The target is TmlT, a protein from Gammaproteobacteria, possibly represented here by a single domain. The binder is a 126-residue nanobody, numbered sequentially rather than by an antibody scheme. All structures and binding effects here are computed; none is measured.

Target sequence: MTLAQGNYHIAISAEQLTDGQSMALKINGYNILLCKFDDQYYAFKNSCPHQSRPMTNAKVKAGKLICPMHGAQFSLSDGASMGSLTNRPLTRYEILVDNNAVHIKLPNEIESVSC

Starting nanobody: EVQLLESGGGEVQPGGSLRLSCAASGFTFSNNAMSWYRQAPGKQREWVSTIRSDGGTSYAESVKGRFTISRDNAKNTLYLQMSSLRAEDTAVYYCAAIVQSENYRGGQTIEITQYWGQGTLVTVKP

The two are predicted to dock like this:
Amino acid sequence: MTLAQGNYHIAISAEQLTDGQSMALKINGYNILLCKFDDQYYAFKNSCPHQSRPMTNAKVKAGKLICPMHGAQFSLSDGASMGSLTNRPLTRYEILVDNNAVHIKLPNEIESVSC
Amino acid sequence: EVQLLESGGGEVQPGGSLRLSCAASGFTFSNNAMSWYRQAPGKQREWVSTIRSDGGTSYAESVKGRFTISRDNAKNTLYLQMSSLRAEDTAVYYCAAIVQSENYRGGQTIEITQYWGQGTLVTVKP
């Protein structure tokens, strides 16, 4: 199946984020942490489930996101908690990379239009 | 204030072509990415295409090879050339301006605000 249509929003050019790093974005009121690891991009709600604190400047290592506050760890692939500090996963957003542009799929804020 | 006005919609037969335009004002057009979205009756709005300030383009898979996004920075105008139109392309098409703010020291958080036009209807007859 081809990639389904969605409400994608441009975030960054691909070269703006270095492998192993994260970047905090606010897109249409959504607080997002964008991560790059092994040449793949991952997007999460920028709020650690442990204590609802921002994860700005989180490090990405060995397929995991490490929350800078108390070191809670989460799998990049599915957002699952990988430790005992919390059992709640990260909220994930879908990514589309096309022609050096990283887009993030966010909920649609405009209702269906019927004329 | 940011203003976006779409035009060029109408009725067309399957396989036909249309060119949509979006006149923009109230921001520095050449510095910002621009996008087209569409919303079919009873469905969620979906992304169609983006053109960046450097001219780089991106397309949703469903429109690749059929739609071409372009911009004219001298006229502050965004375009969408649509060809090989199908019934599933029937939708209200929206122009969107993507305004990035670097409103923080040291690059802690990049804020991106989208502004929307009122839309223009494209109907592809069954």
């Amino acid at each position: 199946m081809t990639l389904a249509q969605g409400n994608y929003h441009i975030a960054i050019s691909a070269e703006q984020l270095t492998d192993g790093q994260s970047m905090a974005l606010k897109i249409n009121g959504y607080n997002i942490l964008l991560c790059k690891f092994d040449d793949q991009y991952y997007a999460f709600k920028n709020s650690c489930p442990h204590q609802s604190r921002p994860m700005t400047n989180a490090k990405v290592k060995a397929g995991k996101l490490i929350c800078p506050m108390h070191g809670a760890q989460f799998s990049l692939s599915d957002g699952a908690s990988m430790g005992s500090l919390t059992n709640r996963p990260l909220t994930r957003y879908e990514i589309l990379v096309d022609n050096n542009a990283v887009h993030i799929k966010l909920p649609n804020e405009i209702e269906s239009v019927s004329c | 204030e940011v203003q976006l006005l779409e035009s060029g919609g109408g009725e067309v037969q399957p396989g036909g072509s249309l060119r949509l335009s979006c006149a923009a004002s109230g921001f520095t057009f050449s510095n910002n990415a621009m996008s087209w979205y569409r919303q079919a009756p009873g469905k969620q709005r979906e992304w169609v295409s983006t053109i960046r300030s450097d001219g780089g383009t991106s397309y949703a898979e469903s429109v690749k090879g059929r739609f071409t996004i372009s911009r004219d920075n001298a006229k502050n105008t965004l375009y969408l050339q649509m060809s090989s139109l199908r019934a599933e392309d029937t939708a209200v098409y929206y122009c969107a301006a993507i305004v990035q703010s670097e409103n923080y020291r040291g690059g802690q958080t990049i804020e991106i605000t989208q502004y929307w036009g009122q839309g223009t209807l494209v109907t592809v007859k069954p």

The site spans several strands and their adjoining loops. The binder's CDR3 pairs backbone to backbone with target Ala24, Lys26 and Asn28, while CDR2 meets the loop carrying target Asp98 and Asn99. Both CDRs touch target Ile10, and the binder's framework Trp47 rests against target Tyr8, Leu96 and His103. Each mutation is made on the current lead, initially this starting nanobody.

## Design 1: Ser58Thr

If Ser58Thr is introduced into CDR2, predicted binding weakens sharply. Serine lies against target Asp98 and hydrogen-bonds to its backbone. The threonine variant cannot be placed reliably, so contacts offer no explanation.

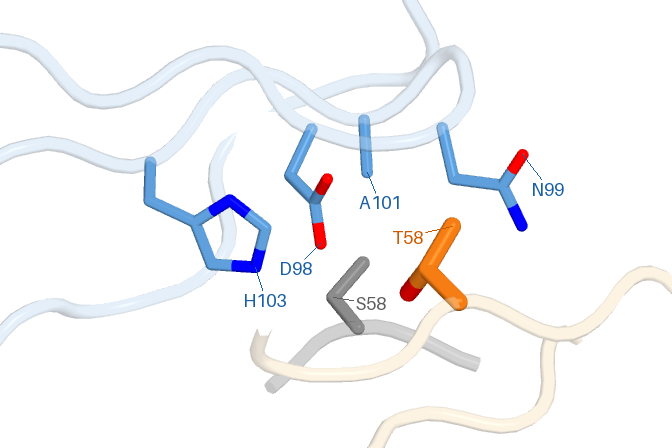
Ser58Thr near target Asp98 and His103, with the old side chain gray, the new one orange and target residues blue. These views use one predicted model apiece and draw its polar contacts as dashes; the description keeps to bonds found in a majority of the models.

## Design 2: Glu111Trp

Incorporating Glu111Trp in CDR3 is expected to reduce affinity greatly. Glutamate rests against target Lys26, whereas tryptophan yields no trustworthy complex. Added bulk or the loss of an acid beside the lysine could be responsible.

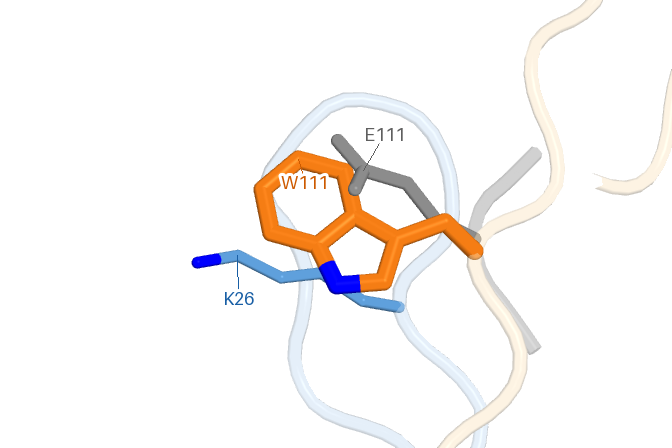
Glu111Trp beside target Lys26.

## Design 3: Ile98His

The short version for Ile98His: better predicted binding, and it becomes the current lead. Both side chains reach from CDR3 to target Ile10. The flat, more polar ring may suit that spot, but the unchanged contact does not explain the gain.

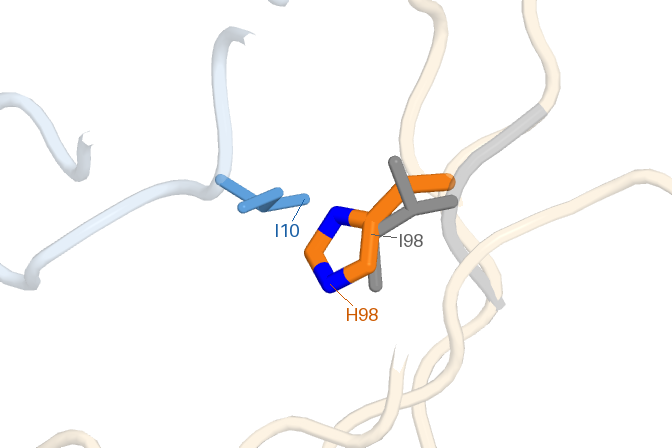
Ile98His beside target Ile10.

## Design 4: Ile110Leu

For this binder, Ile110Leu helps modelled binding and is carried forward with His98. This CDR3 residue still touches target Met23 and Leu25 and keeps its backbone hydrogen bonds to Ala24 and Lys26. Moving the branch one carbon outward presumably fits the same hydrophobic patch more comfortably.

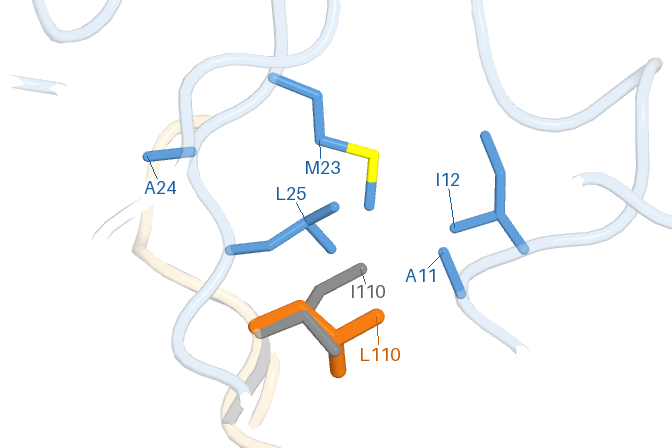
Ile110Leu with target Met23, Ala24 and Leu25.

## Design 5: Thr50Leu

With Thr50Leu in place, the binder is predicted to bind far worse. In CDR2, threonine touches target Ile10 and hydrogen-bonds to His103. Leucine trades both for contact with target Ala11, and binder Gln44 loses its hydrogen bond to target Asn108. A larger side chain without a hydroxyl probably disturbs how the nanobody sits.

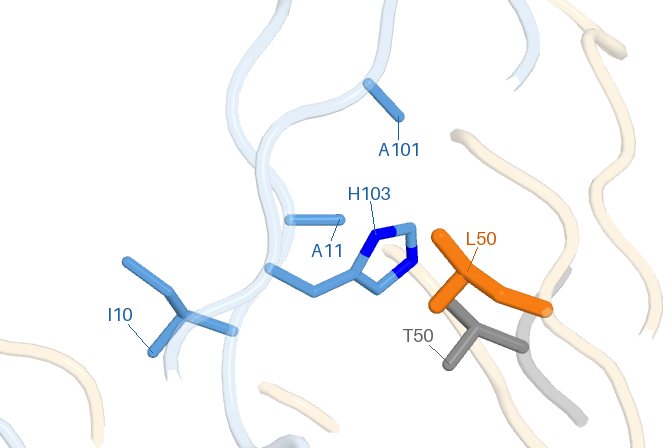
Thr50Leu among target Ile10, Ala11, Ala101 and His103.

## Design 6: Ile112Arg

If Ile112Arg goes into CDR3, binding is expected to weaken. The backbone pairing with target Lys26 and Asn28 survives, but packing against Ala11 and Ile27 gives way to a hydrogen bond to the Ala11 backbone. That bond apparently cannot repay the lost nonpolar contact.

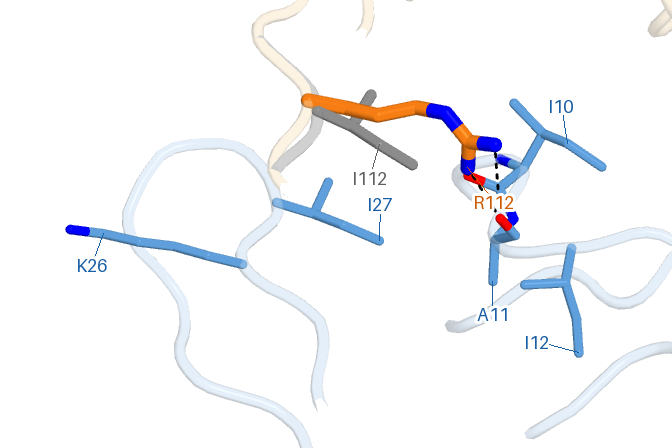
Ile112Arg near target Ala11, Lys26 and Ile27.

## Design 7: Leu110Asp

Incorporating Leu110Asp cuts predicted affinity severely. Aspartate keeps the backbone bond to target Lys26 but loses the one to Ala24, along with the packing against Met23 and Leu25. Binder Ile112 also leaves target Ala11, although binder Gln44 picks up target Gln5. A short, charged side chain is probably costly on this greasy patch.

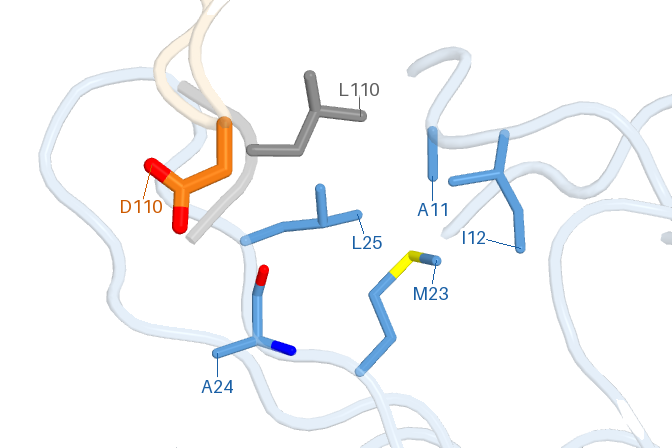
Leu110Asp with target Met23, Ala24 and Leu25.

## Design 8: Glu111Asp

In short, Glu111Asp leaves predicted binding about the same, and the current lead keeps glutamate. Either acid lies against target Lys26, suggesting that a shorter side chain is tolerated when the charge remains.

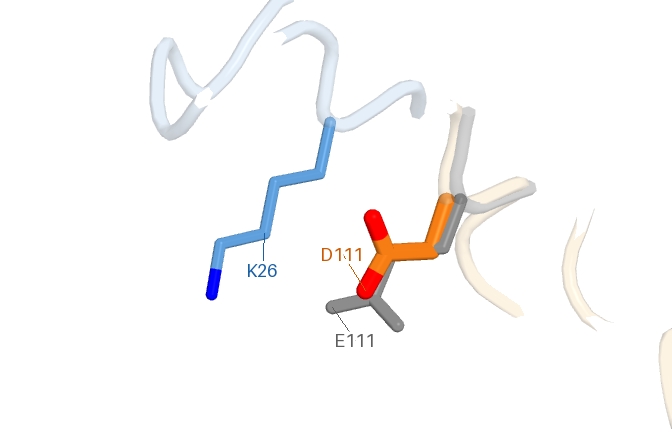
Glu111Asp beside target Lys26.

## Design 9: Ser58Lys

For this binder, Ser58Lys strongly hinders modelled binding. Serine hydrogen-bonds to the backbone of target Asp98, and lysine might seem a natural partner for that acid, but no dependable bound arrangement emerges. Crowding is possible, though there are no contacts to confirm it.

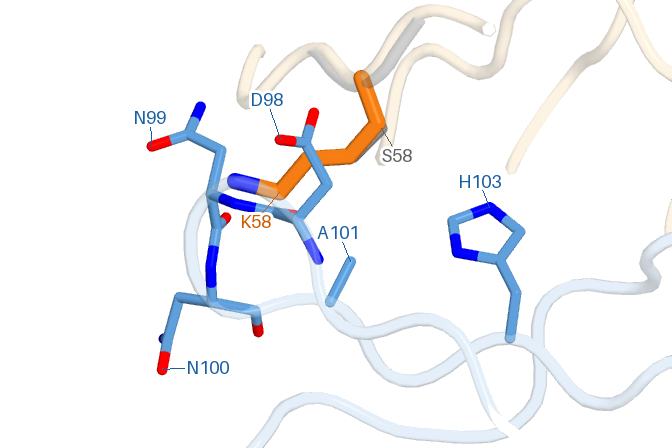
Ser58Lys laid onto the earlier design's pose, near target Asp98, Asn99 and His103.

## Design 10: Gln114Tyr

With Gln114Tyr in CDR3, the binder is expected to bind worse. Tyrosine keeps the hydrogen bond to target His9 and the backbone bond to Asn28, but drops glutamine's side-chain bond to Asn28. It adds packing against target His9, Ile27 and Asn28, and a bond to the Ile10 backbone. These richer contacts do not explain the decline; perhaps the ring is awkward to accommodate.

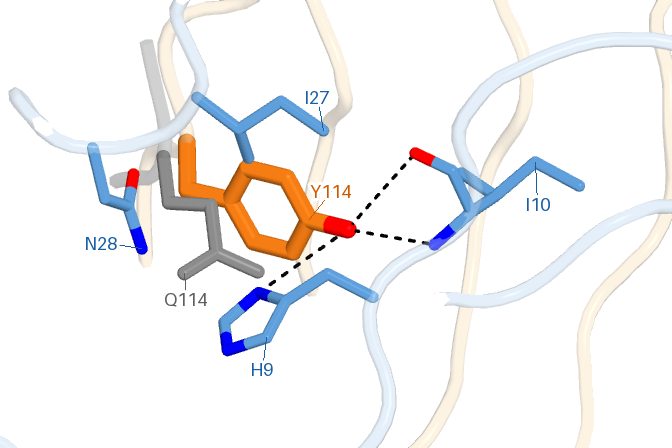
Gln114Tyr among target His9, Ile10, Ile27 and Asn28.

## Design 11: Leu110Phe

If Leu110Phe is introduced, computed binding weakens. The ring preserves leucine's contacts and also reaches target Ile12, while binder Tyr37 loses touch with target Asn7. The penalty is milder than with aspartate, suggesting that the patch wants a hydrophobic residue but is particular about size and shape.

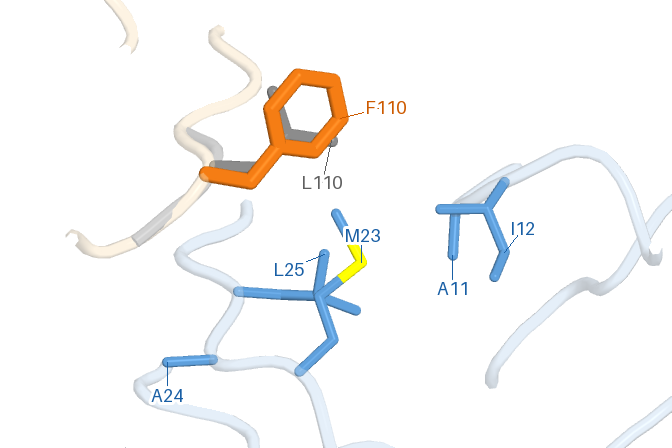
Leu110Phe with target Ile12, Met23 and Leu25.

## Design 12: Gly56Asn

Incorporating Gly56Asn in CDR2 is not expected to alter affinity appreciably, so glycine stays. Glycine only grazes target Asn99, whereas asparagine settles against it and hydrogen-bonds to its backbone. Binder Arg52 meanwhile loses its own bond to that backbone and touches target Ser13, so the changes may cancel.

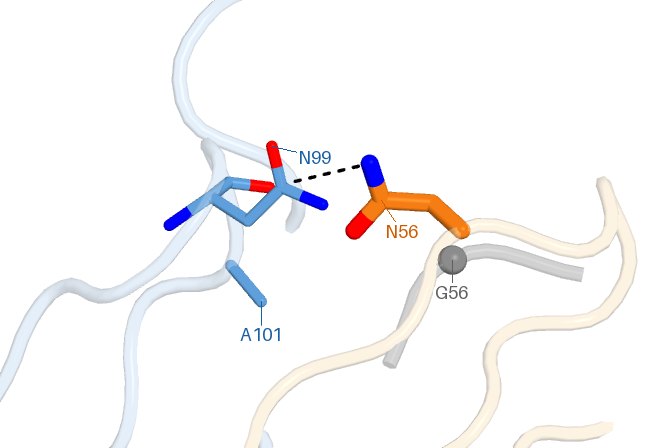
Gly56Asn near target Asn99 and Ala101.

## Design 13: Gln114Val

The short version for Gln114Val: better predicted binding, and it joins His98 and Leu110 in the current lead. Valine replaces the hydrogen bonds to target His9 and Asn28 with packing against both. In the binder's framework, Tyr37 leaves target Asn7 and hydrogen-bonds to His9, Trp116 meets that same histidine, and Glu46 touches target Gly6. A compact side chain may let the framework settle closer, as tyrosine presumably cannot.

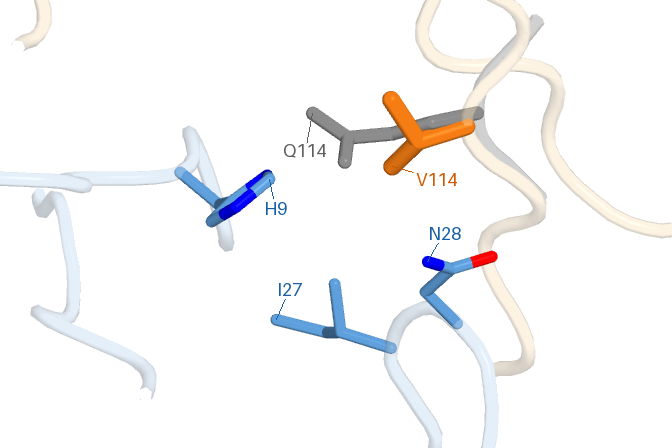
Gln114Val with target His9, Ile27 and Asn28.

## Design 14: Arg52Leu

For this binder, Arg52Leu in CDR2 is predicted to be roughly neutral and is not kept. Leucine retains contact with target Ala101 and adds Ile10, but gives up the bond to the Asn99 backbone. Hydrogen bonds from binder Tyr37 to target His9 and binder Ser58 to target Asp98 also disappear. The new hydrophobic contact may offset those losses.

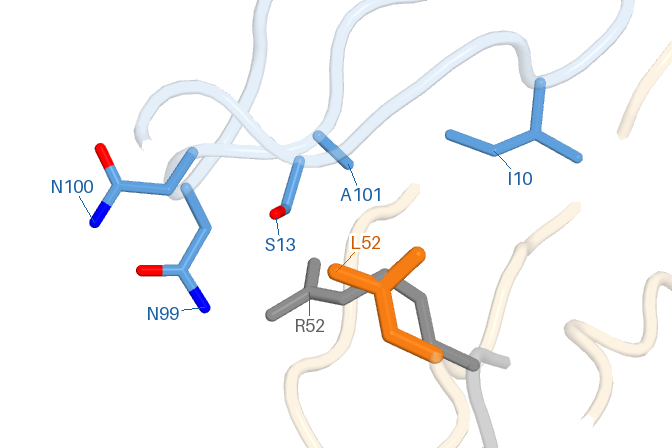
Arg52Leu near target Ile10, Asn99 and Ala101.

## Design 15: Glu111Met

With Glu111Met in place, modelled binding is far worse. Methionine still touches target Lys26, but binder Glu46 and Trp47 lose their contacts with target Gly6, and binder Thr50 its bond to target His103. Since aspartate is tolerated and both uncharged replacements fare badly, the negative charge probably matters.

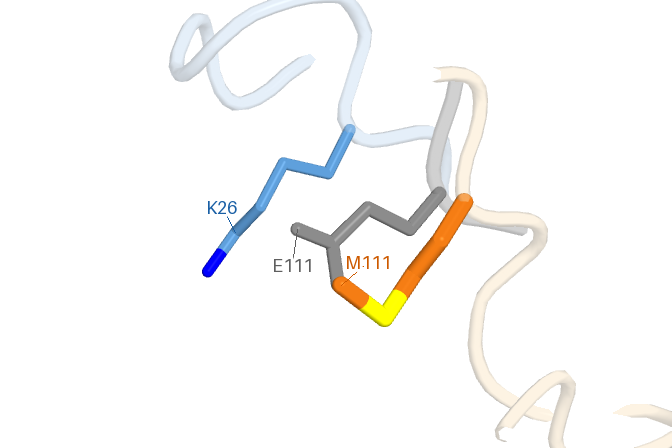
Glu111Met beside target Lys26.

## Design 16: His98Arg

If His98Arg is introduced, binding is expected to weaken greatly. Arginine keeps the contact with target Ile10 and adds a bond to its backbone. However, binder Glu46 and Trp47 let go of target Gly6, and binder Ile112 of target Ala11. The long, charged side chain seems to gain its bond at the expense of the wider fit.

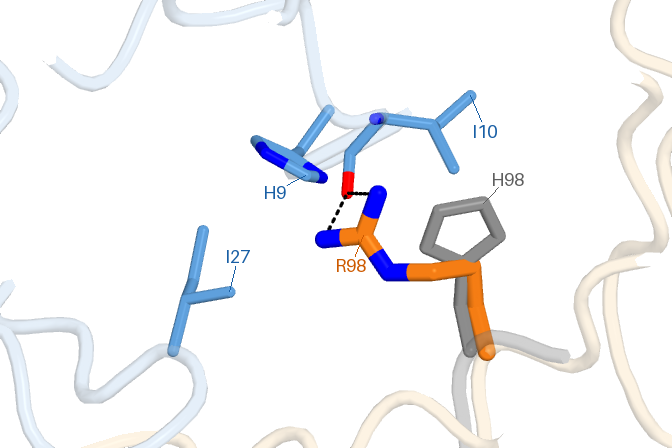
His98Arg near target His9, Ile10 and Ile27.

## Design 17: Ser58Thr

Incorporating Ser58Thr into the current lead leaves predicted affinity about the same, and serine stays. Threonine still touches target Asp98 and gains packing and a hydrogen bond with His103, but neither it nor binder Tyr59 now hydrogen-bonds to Asp98. This looks like an even trade. The same mutation is very damaging in the starting nanobody, so its effect appears to depend on the rest of the binder.

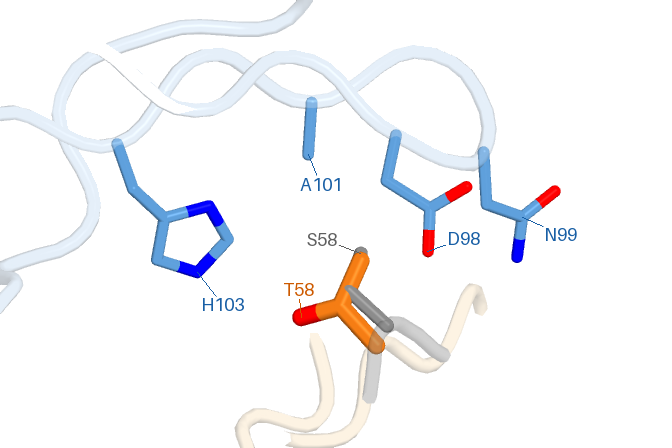
Ser58Thr with target Asp98, Asn99, Ala101 and His103.

## What the target wants

The best design combines Ile98His, Ile110Leu and Gln114Val, all in CDR3. It is predicted to bind far better than the start, with a confidently modelled interface.

Final nanobody: EVQLLESGGGEVQPGGSLRLSCAASGFTFSNNAMSWYRQAPGKQREWVSTIRSDGGTSYAESVKGRFTISRDNAKNTLYLQMSSLRAEDTAVYYCAAHVQSENYRGGQTLEITVYWGQGTLVTVKP

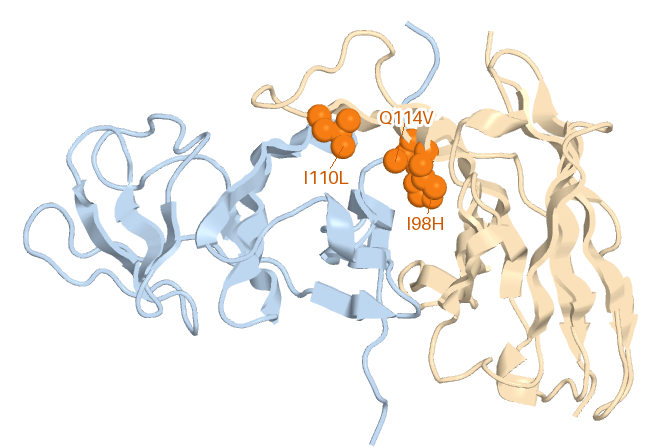
The final complex, with the target pale blue, the binder pale orange and the side chains that differ from the start as orange spheres.

The predictions favor a CDR3 that pairs with the target backbone at Ala24, Lys26 and Asn28 and presents modest aliphatic side chains: Leu110 against target Met23 and Leu25, Ile112 against Ala11 and Ile27, and Val114 against His9 and Asn28. They also favor an acid at binder position 111 beside target Lys26, and histidine at 98 against target Ile10.

In CDR2, they favor small hydroxyl-bearing residues, with Thr50 bonding to target His103 and Ser58 to target Asp98; threonine at 58 is tolerated only in the later background. Binder positions 52 and 56 each accept the one alternative tried. Framework Tyr37, Glu46, Trp47 and Trp116 complete the interface around target Gly6, Tyr8 and His9.

In the binder, the predictions argue against aspartate or phenylalanine at 110, arginine at 98 or 112, an uncharged residue at 111, leucine at 50, lysine at 58 and tyrosine at 114. An extra local contact is no guarantee of better predicted binding, and the favored side chains are those that fit while leaving the rest of the interface seated.